Biochemist: What surface of the target does this binder cover?

Structural biologist: Mainly a short helix and the loop leading into it, on CsgE, a curli production assembly/transport component from Cytophagales. The binder is an antibody Fv. Every structure and binding effect here is predicted from modelled interfaces, not measured.

Biochemist: The target sequence is: MGQKLARYFKRSFEDYEVWVKVEEAQWAGTELIVHPDGLVERTELTFDEEIYEDLAEDAFEEASALAFQLLEAKSVPAREE

The starting Fv, numbered sequentially along each chain, is: VH: QVQLQESGPGLVKPSETLSLTCTVSGFSISNKLWHWVRQAPGKGLEWLGVILTEEGETYNTPFTSRLTISVDTSKNQFSLKLSSVTAADTAVYYCARDEDGSIEHWGQGTLVTVSS VL: EIVLTQSPDFQSVTPKEKVTITCRASQSVSKFLHWYQQKPDQSPKLLIKHVSESVSGIPSRFSGSGSGTDFTLTINSLEAEDAATYYCQQESGDQLTFGQGTKLEIK

This is the structural model for those sequences.
Amino acid sequence: MGQKLARYFKRSFEDYEVWVKVEEAQWAGTELIVHPDGLVERTELTFDEEIYEDLAEDAFEEASALAFQLLEAKSVPAREE
Amino acid sequence: QVQLQESGPGLVKPSETLSLTCTVSGFSISNKLWHWVRQAPGKGLEWLGVILTEEGETYNTPFTSRLTISVDTSKNQFSLKLSSVTAADTAVYYCARDEDGSIEHWGQGTLVTVSS
Amino acid sequence: EIVLTQSPDFQSVTPKEKVTITCRASQSVSKFLHWYQQKPDQSPKLLIKHVSESVSGIPSRFSGSGSGTDFTLTINSLEAEDAATYYCQQESGDQLTFGQGTKLEIK
Repeated sequence: MGQKLARYFKRSFEDYEVWVKVEEAQWAGTELIVHPDGLVERTELTFDEEIYEDLAEDAFEEASALAFQLLEAKSVPAREE
Repeated sequence: QVQLQESGPGLVKPSETLSLTCTVSGFSISNKLWHWVRQAPGKGLEWLGVILTEEGETYNTPFTSRLTISVDTSKNQFSLKLSSVTAADTAVYYCARDEDGSIEHWGQGTLVTVSS
Repeated sequence: EIVLTQSPDFQSVTPKEKVTITCRASQSVSKFLHWYQQKPDQSPKLLIKHVSESVSGIPSRFSGSGSGTDFTLTINSLEAEDAATYYCQQESGDQLTFGQGTKLEIK
């Protein structure tokens, strides 16, 4: 069958941006934290259908797939602190 | 008001490198998606690639070995280099800006002819 | 790669008619499906973004609809100035594609 679409979201904060990819097939998610110095940290997440409501409540807006892909390509796994 | 203007040689010899610059005015080039699109005479639109300022670029698959897109933030410009050109690369070349996943701002286009 | 196929390739139309142009994607596409108008010797102009969202400065006679693989641009009550070539466009993954174009001419 056809490939399930991913949806992409972003929100800008004072010192960084957060980007979120939601893949509905398995509710897989990817979070990117984009820092002012150019560092992009990646975290793999699992969501459920409530993620869209959560993102809307947190003022995320839908974003470009191309932009996300370019940021993800340079990302590194987020460090655990 | 955002304006985009393509510049560069209108005639390029086969096997040489086609080089174009897009000058952006009325808006900072930072943190935006900047596209190159071309249109051969009498043909449809063909996407060449995109750069996200200082983050990275990706190219339409057939062009990955010949195409380079780059940004000069100090001049508020981005550029295209297409190597090893042939007559098939004759086209009008457009630079364009994408903000919300749609391309609302286009340059006026510049015709580049590849001829001996 | 997702291929966008427009129909028809060419149509000769009469002013004040309703015109529809279709765009079929080879796979499901997101809401990032847009329509552009290009008049001779001009740059493309965005008409409809995100399937059905209006664009500032575009006449209300232009509208878009569809989902999944099938999308439509509608021109209600065509005007002579609408003679142009129309393109659909989508993005998926790290690639962006245009439809082959639909040329409208006035009878």

How do they meet?

Structural biologist: Heavy-chain Leu33 rests on target Ala67, heavy-chain Leu52 covers target Leu70 and Leu71, and heavy-chain Glu55 forms a salt bridge with target Lys74. Light-chain Lys31 and Phe32 lie along the target loop from Glu62 to Ser64. Light-chain Glu91 hydrogen-bonds to target Ser64 and joins light-chain Leu96 against target Leu66.

Biochemist: What does heavy-chain E57A with light-chain E91N and G93A do to affinity?

Structural biologist: Lowers it sharply, by prediction. Heavy-chain Glu57 and light-chain Gly93 only graze the target helix, so disturbing the bond from light-chain Glu91 to target Ser64 is a plausible cause. The mutant has no reliable pose to confirm that.

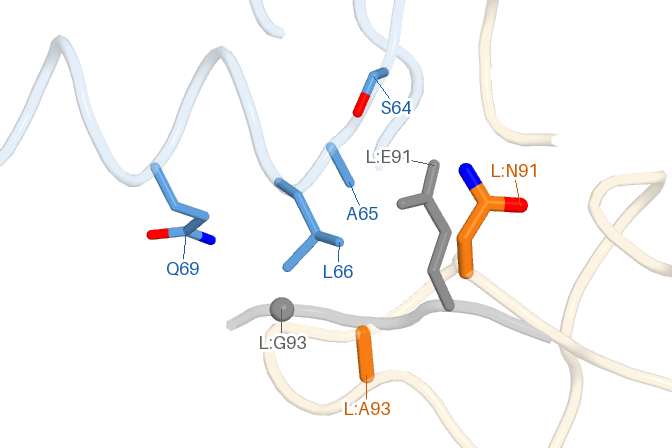
Light-chain E91N and G93A overlaid on the earlier pose near target Ser64, Leu66 and Gln69, with old side chains gray, new ones orange and target residues blue. Each close-up shows one of several predicted models, with close polar atoms joined by dashes; a bond that most other predictions lack is treated as absent in the text.

Biochemist: Would light-chain S92A and G93A help or hurt?

Structural biologist: Hurt, the predictions say. Ser92 has no stable contact, while its replacement brushes target Leu5, Tyr8 and Ala65. Ala93 skims target Ala65 and Leu66 as glycine does, but misses Gln69. Light-chain Ser30 gains a hydrogen bond to target Glu62, and light-chain Asp94 settles against target Gln69, so the contacts don't explain the decline.

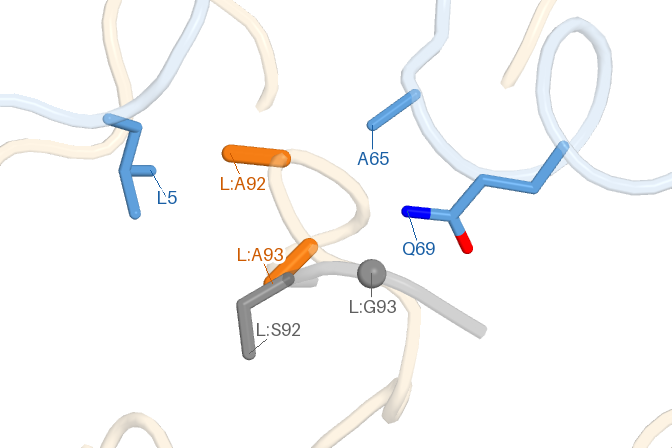
Light-chain S92A and G93A with target Leu5, Ala65 and Gln69.

Biochemist: Would heavy-chain E55D, T58R and G101S be a step backward?

Structural biologist: No, predicted binding more or less stands still. The shorter Asp55 loses the salt bridge to target Lys74, and Arg58, like threonine, only skims the helix. Ser101 turns a faint contact into a hydrogen bond with the backbone of target Ser64, but heavy-chain Asp100 comes near the similarly charged target Glu61. Gains and losses may cancel, and the starting design remains the running best.

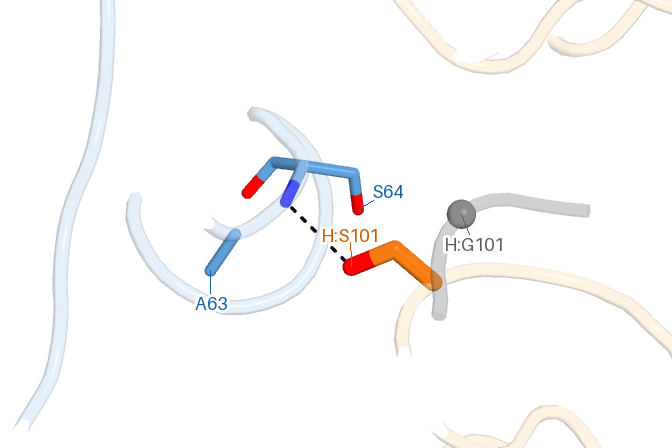
Heavy-chain G101S with target Ala63 and Ser64.

Biochemist: How does affinity respond to heavy-chain L33W with light-chain S30F and E91H?

Structural biologist: It is predicted to fall. Rings replace the leucine on target Ala67, a serine with no regular partner, and the glutamate bonded to target Ser64. Crowding is possible, but this mutant's placement is too uncertain to tell.

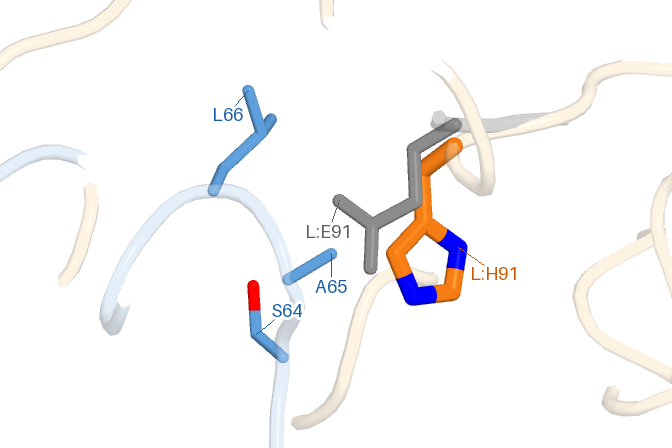
Light-chain E91H overlaid on the earlier pose near target Ser64, Ala65 and Leu66.

Biochemist: Does heavy-chain G101T with light-chain S30I and E91I help or hurt the interaction?

Structural biologist: It hurts badly in the modelling, and no dependable pose emerges. Heavy-chain Gly101 and light-chain Glu91 both start beside target Ser64. Branched side chains may fit poorly there, and isoleucine's cannot hydrogen-bond.

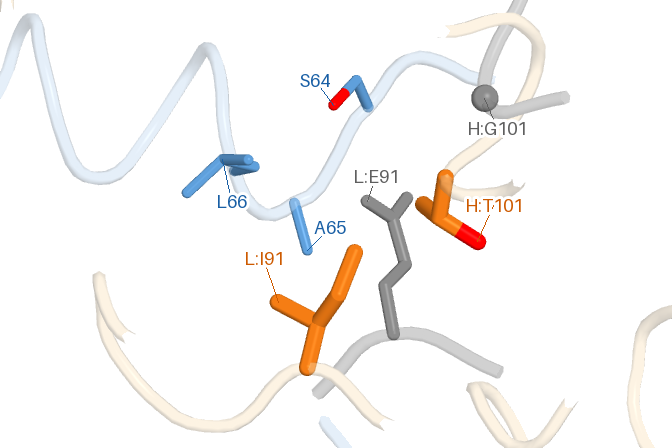
Light-chain E91I and heavy-chain G101T with target Ser64, Ala65 and Leu66.

Biochemist: Is heavy-chain G101V with light-chain S30F and E91K a step backward?

Structural biologist: Yes, predicted binding worsens greatly. Valine adds bulk near target Ser64, and lysine reverses the charge of that serine's partner, though the new contacts cannot be trusted. Every mutant replacing light-chain Glu91 so far fares worse, which suggests it matters, but each carries other changes too.

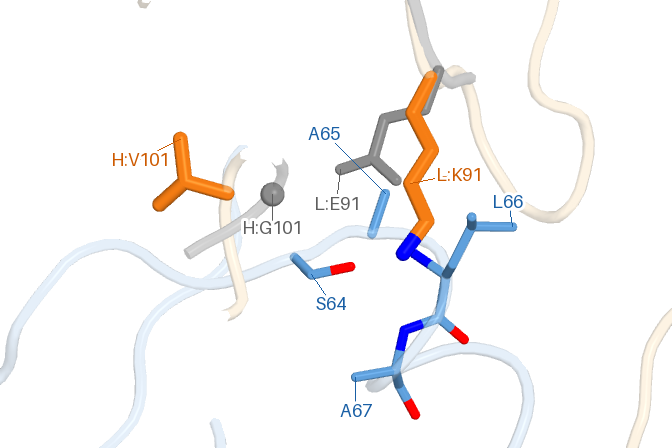
Light-chain E91K and heavy-chain G101V overlaid on the earlier pose near target Ser64 through Ala67.

Biochemist: What do heavy-chain L52F and light-chain D94L do to affinity?

Structural biologist: They lower the computed affinity. A rigid ring may sit less comfortably than leucine on target Leu70 and Leu71, while D94L removes a polar group near target Leu66 and Gln69. Without a convincing pose, I can't say which matters.

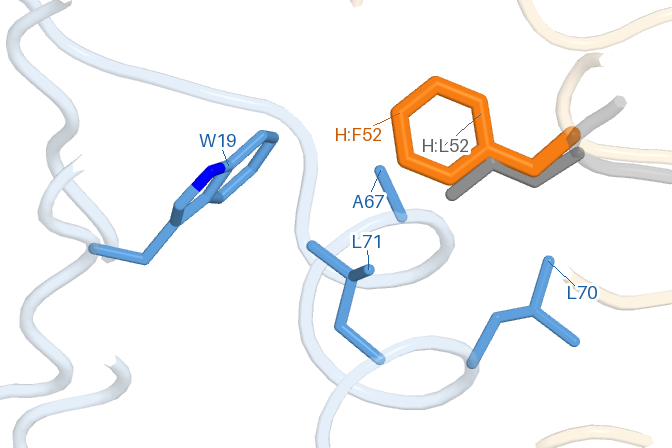
Heavy-chain L52F with target Trp19, Ala67, Leu70 and Leu71.

Biochemist: Would heavy-chain E55D and G56V with light-chain F32L help or hurt?

Structural biologist: Help, by a large predicted margin. Where glycine merely grazes target Leu70, Val56 presses against it. Leu32 keeps phenylalanine's contacts with target Glu62 and Ala63 but leaves Ser64, and Asp55 gives up the salt bridge to target Lys74. Heavy-chain Asn31 now hydrogen-bonds to that lysine, while heavy-chain Trp47 and Val50 meet target Leu66 and Leu70, respectively. Better burial of those leucines probably contributes, though no single change can take the credit. All three carry forward in the new running best.

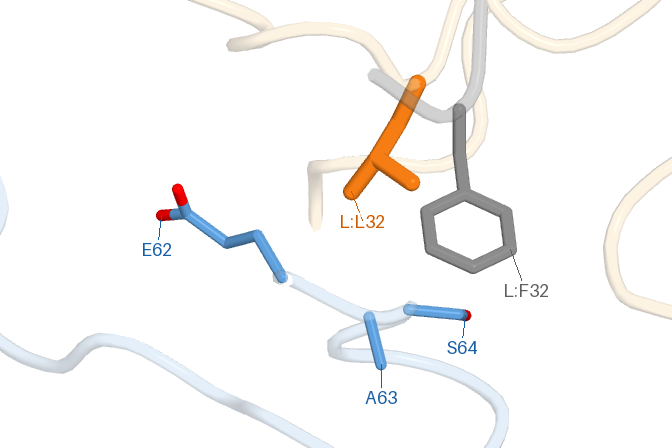
Light-chain F32L near target Glu62, Ala63 and Ser64, with the old binder overlaid on the new pose.

Biochemist: Would heavy-chain L33F with light-chain E91D set this binder back?

Structural biologist: No, it is a predicted step forward. In the running best, Leu33 covers target Ala67 and Leu70, and the larger phenylalanine reaches Leu71 too, plausibly burying more nonpolar surface. Asp91 loses glutamate's packing against target Ser64 but keeps the charge and a hydrogen bond from its own backbone to that serine. Light-chain Ser92 and Gly93 gain backbone-to-backbone hydrogen bonds with target Ala65 and Leu66, perhaps because a shorter neighbour lets the loop settle. Both changes join the running best.

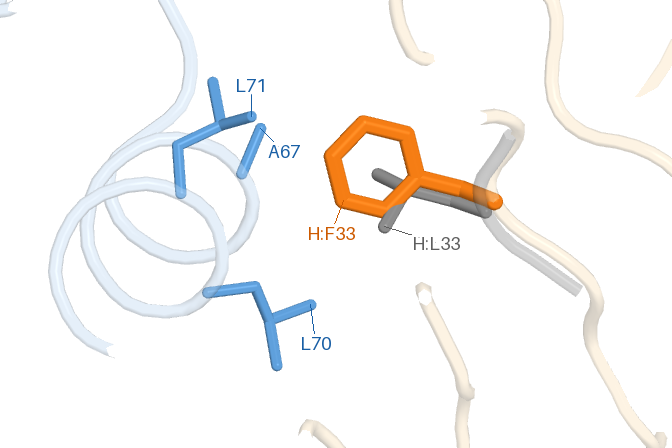
Heavy-chain L33F with target Ala67, Leu70 and Leu71.

Biochemist: What happens to affinity with heavy-chain F33E and L52I plus light-chain S30G?

Structural biologist: It drops steeply in the prediction. Both heavy-chain positions lose target Leu71, and Glu33 puts a charge against nonpolar target Ala67 and Leu70, which is probably costly. Gly30 lacks serine's hydrogen bond to target Glu62. Two other contacts of the running best also vanish: heavy-chain Thr53 against target Lys74, and the salt bridge from heavy-chain Asp100 to target Lys10.

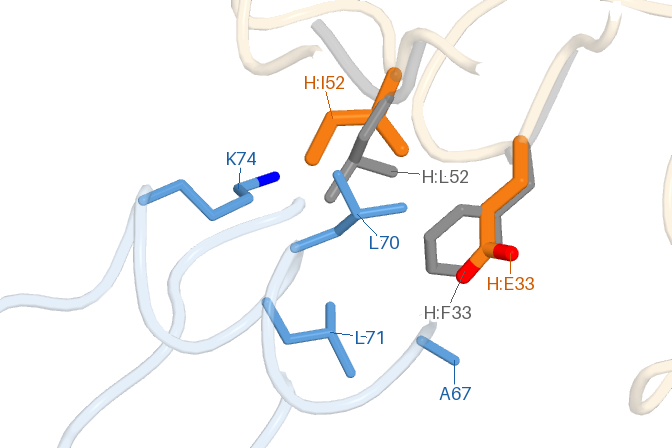
Heavy-chain F33E and L52I with target Ala67, Leu70, Leu71 and Lys74.

Biochemist: Does heavy-chain T58L with light-chain S30R and G93V help or hurt?

Structural biologist: It is expected to hurt a great deal. Leu58 contacts target Leu66, whereas threonine covers Leu70. Arg30 still touches target Glu62 but loses the hydrogen bond and approaches target Arg7, which may repel it. Val93 and light-chain Ser92 lose their backbone bonds to the helix. Light-chain Asp91 gains bonds to target Ser64 and Ala65, and light-chain Leu96 meets target Leu66, apparently without making up the loss.

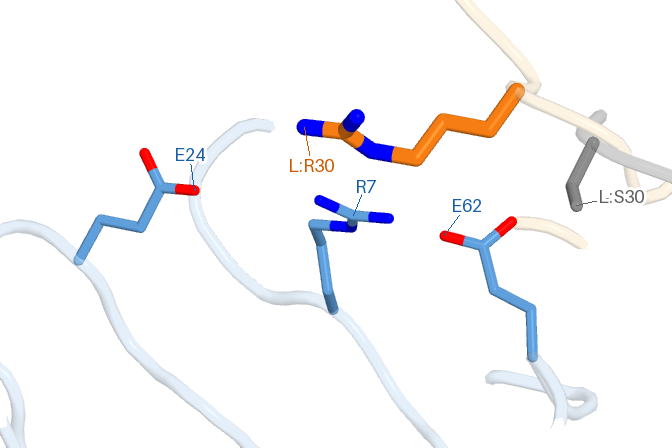
Light-chain S30R with target Arg7, Glu24 and Glu62.

Biochemist: Would heavy-chain T53W with light-chain S30N be a step backward?

Structural biologist: Yes, modelled binding is much weaker. Trp53 keeps threonine's contact with target Lys74 and adds target Asp37 and Gly38. However, Asn30 touches target Glu62 without serine's hydrogen bond, and heavy-chain Asn31 and Asp100 lose their bonds to target Lys74 and Lys10. Those polar links may be worth more than the added surface.

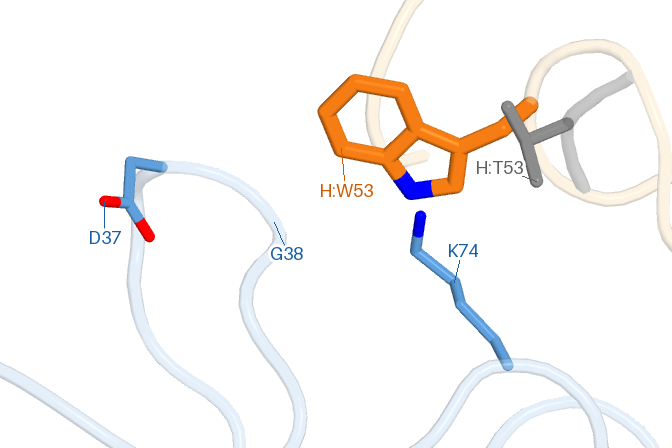
Heavy-chain T53W with target Asp37, Gly38 and Lys74.

Biochemist: What does heavy-chain L52P with light-chain S92R and G93L do to affinity?

Structural biologist: Predicted affinity falls a long way, and the binder cannot be placed with confidence. In the running best, Leu52 spans target Leu70, Leu71 and Lys74, while Ser92 and Gly93 bond to the target backbone. Proline could distort the heavy-chain loop, and the bulky replacements could disrupt the light-chain pairing.

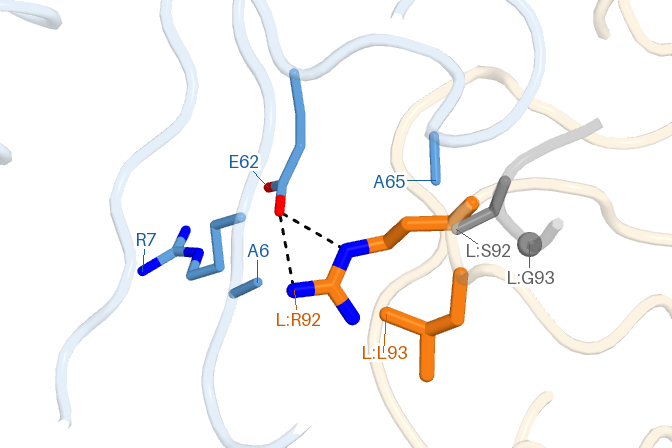
Light-chain S92R and G93L with target Ala6, Arg7, Glu62 and Ala65.

Biochemist: Would light-chain L32F and D94Y help or hurt?

Structural biologist: Hurt, and severely, according to the predictions. Leu32 now rests only on target Ala63, while phenylalanine also reaches Glu62 and Ser64. Tyr94 stays against target Gln69 but trades aspartate's hydrogen bond there for one to target Tyr8. Although light-chain Asp91 gains a bond to target Ser64, heavy-chain Trp47 leaves target Leu66, light-chain Ser30 loosens from target Glu62, and the salt bridge to target Lys10 breaks. The rings may shift the binder as a whole.

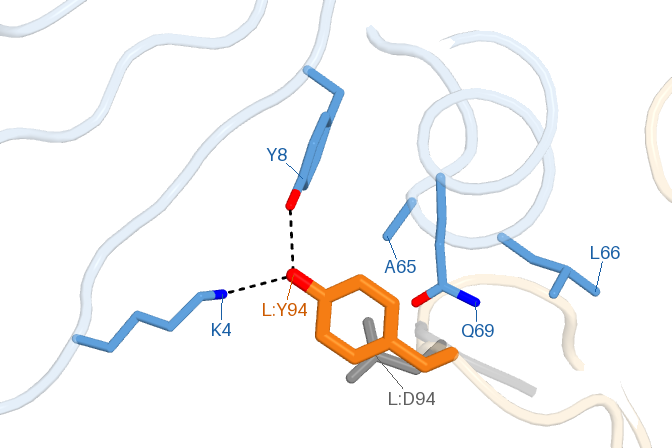
Light-chain D94Y with target Tyr8, Leu66 and Gln69.

Biochemist: Is heavy-chain F33W with light-chain D91S and S92T a step backward?

Structural biologist: Yes, a big one in predicted binding. Trp33 keeps phenylalanine's partners and adds target Trp19, but Ser91 and Thr92 lose the backbone bonds to target Ser64 and Ala65. Light-chain Leu96 gains target Leu66, while heavy-chain Asn31, Thr53 and Asp100 lose their links to the target lysines. Again, extra packing seems a poor trade for polar bonds.

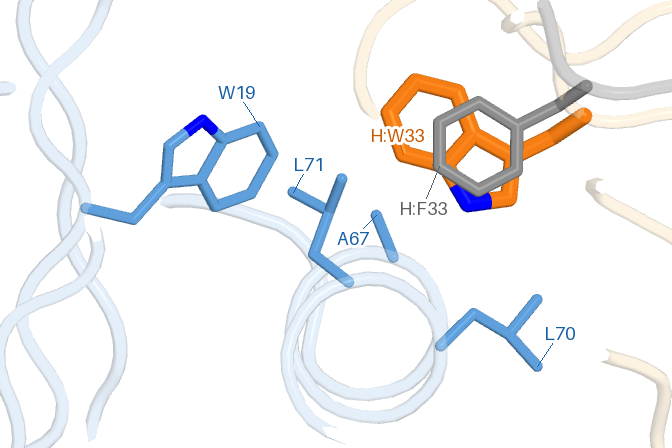
Heavy-chain F33W with target Trp19, Ala67, Leu70 and Leu71.

Biochemist: Which design is best overall?

Structural biologist: The one carrying heavy-chain L33F, E55D and G56V with light-chain F32L and E91D. It is predicted to bind far better than the start, with a confidently modelled interface. Its sequence is: VH: QVQLQESGPGLVKPSETLSLTCTVSGFSISNKFWHWVRQAPGKGLEWLGVILTEDVETYNTPFTSRLTISVDTSKNQFSLKLSSVTAADTAVYYCARDEDGSIEHWGQGTLVTVSS VL: EIVLTQSPDFQSVTPKEKVTITCRASQSVSKLLHWYQQKPDQSPKLLIKHVSESVSGIPSRFSGSGSGTDFTLTINSLEAEDAATYYCQQDSGDQLTFGQGTKLEIK

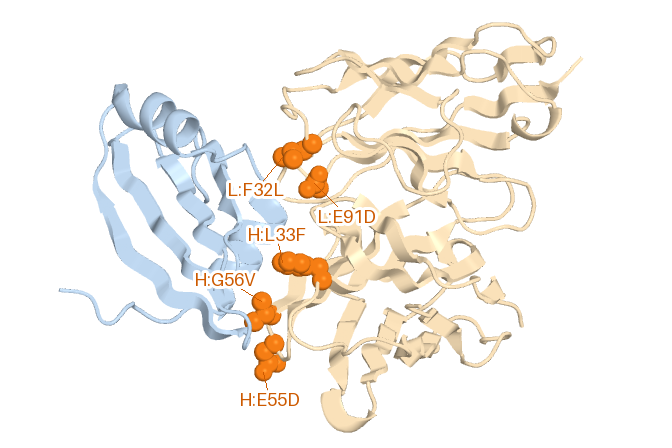
The whole final complex, target pale blue and binder pale orange, with side chains that differ from the start as orange spheres.

Biochemist: So what does this target want from a binder?

Structural biologist: The predictions favor nonpolar cover over target Leu66, Ala67, Leu70 and Leu71, supplied by heavy-chain Phe33, Trp47, Val50, Leu52 and Val56. At the start of the helix, they favor compact light-chain residues: Leu32 on target Ala63, and Asp91, Ser92 and Gly93 bonding through their backbones to target Ser64, Ala65 and Leu66. Around that core they favor short polar side chains, with heavy-chain Asn31 and Asp100 meeting target Lys74 and Lys10, and light-chain Ser30 and Asp94 meeting target Glu62 and Gln69.

Because the changes come in groups, these individual preferences are inferences. The predictions argue against charge on the leucine patch, positive charge near target Arg7, bulk at light-chain positions 91 to 93, and large rings that reach new surface while existing polar bonds are lost.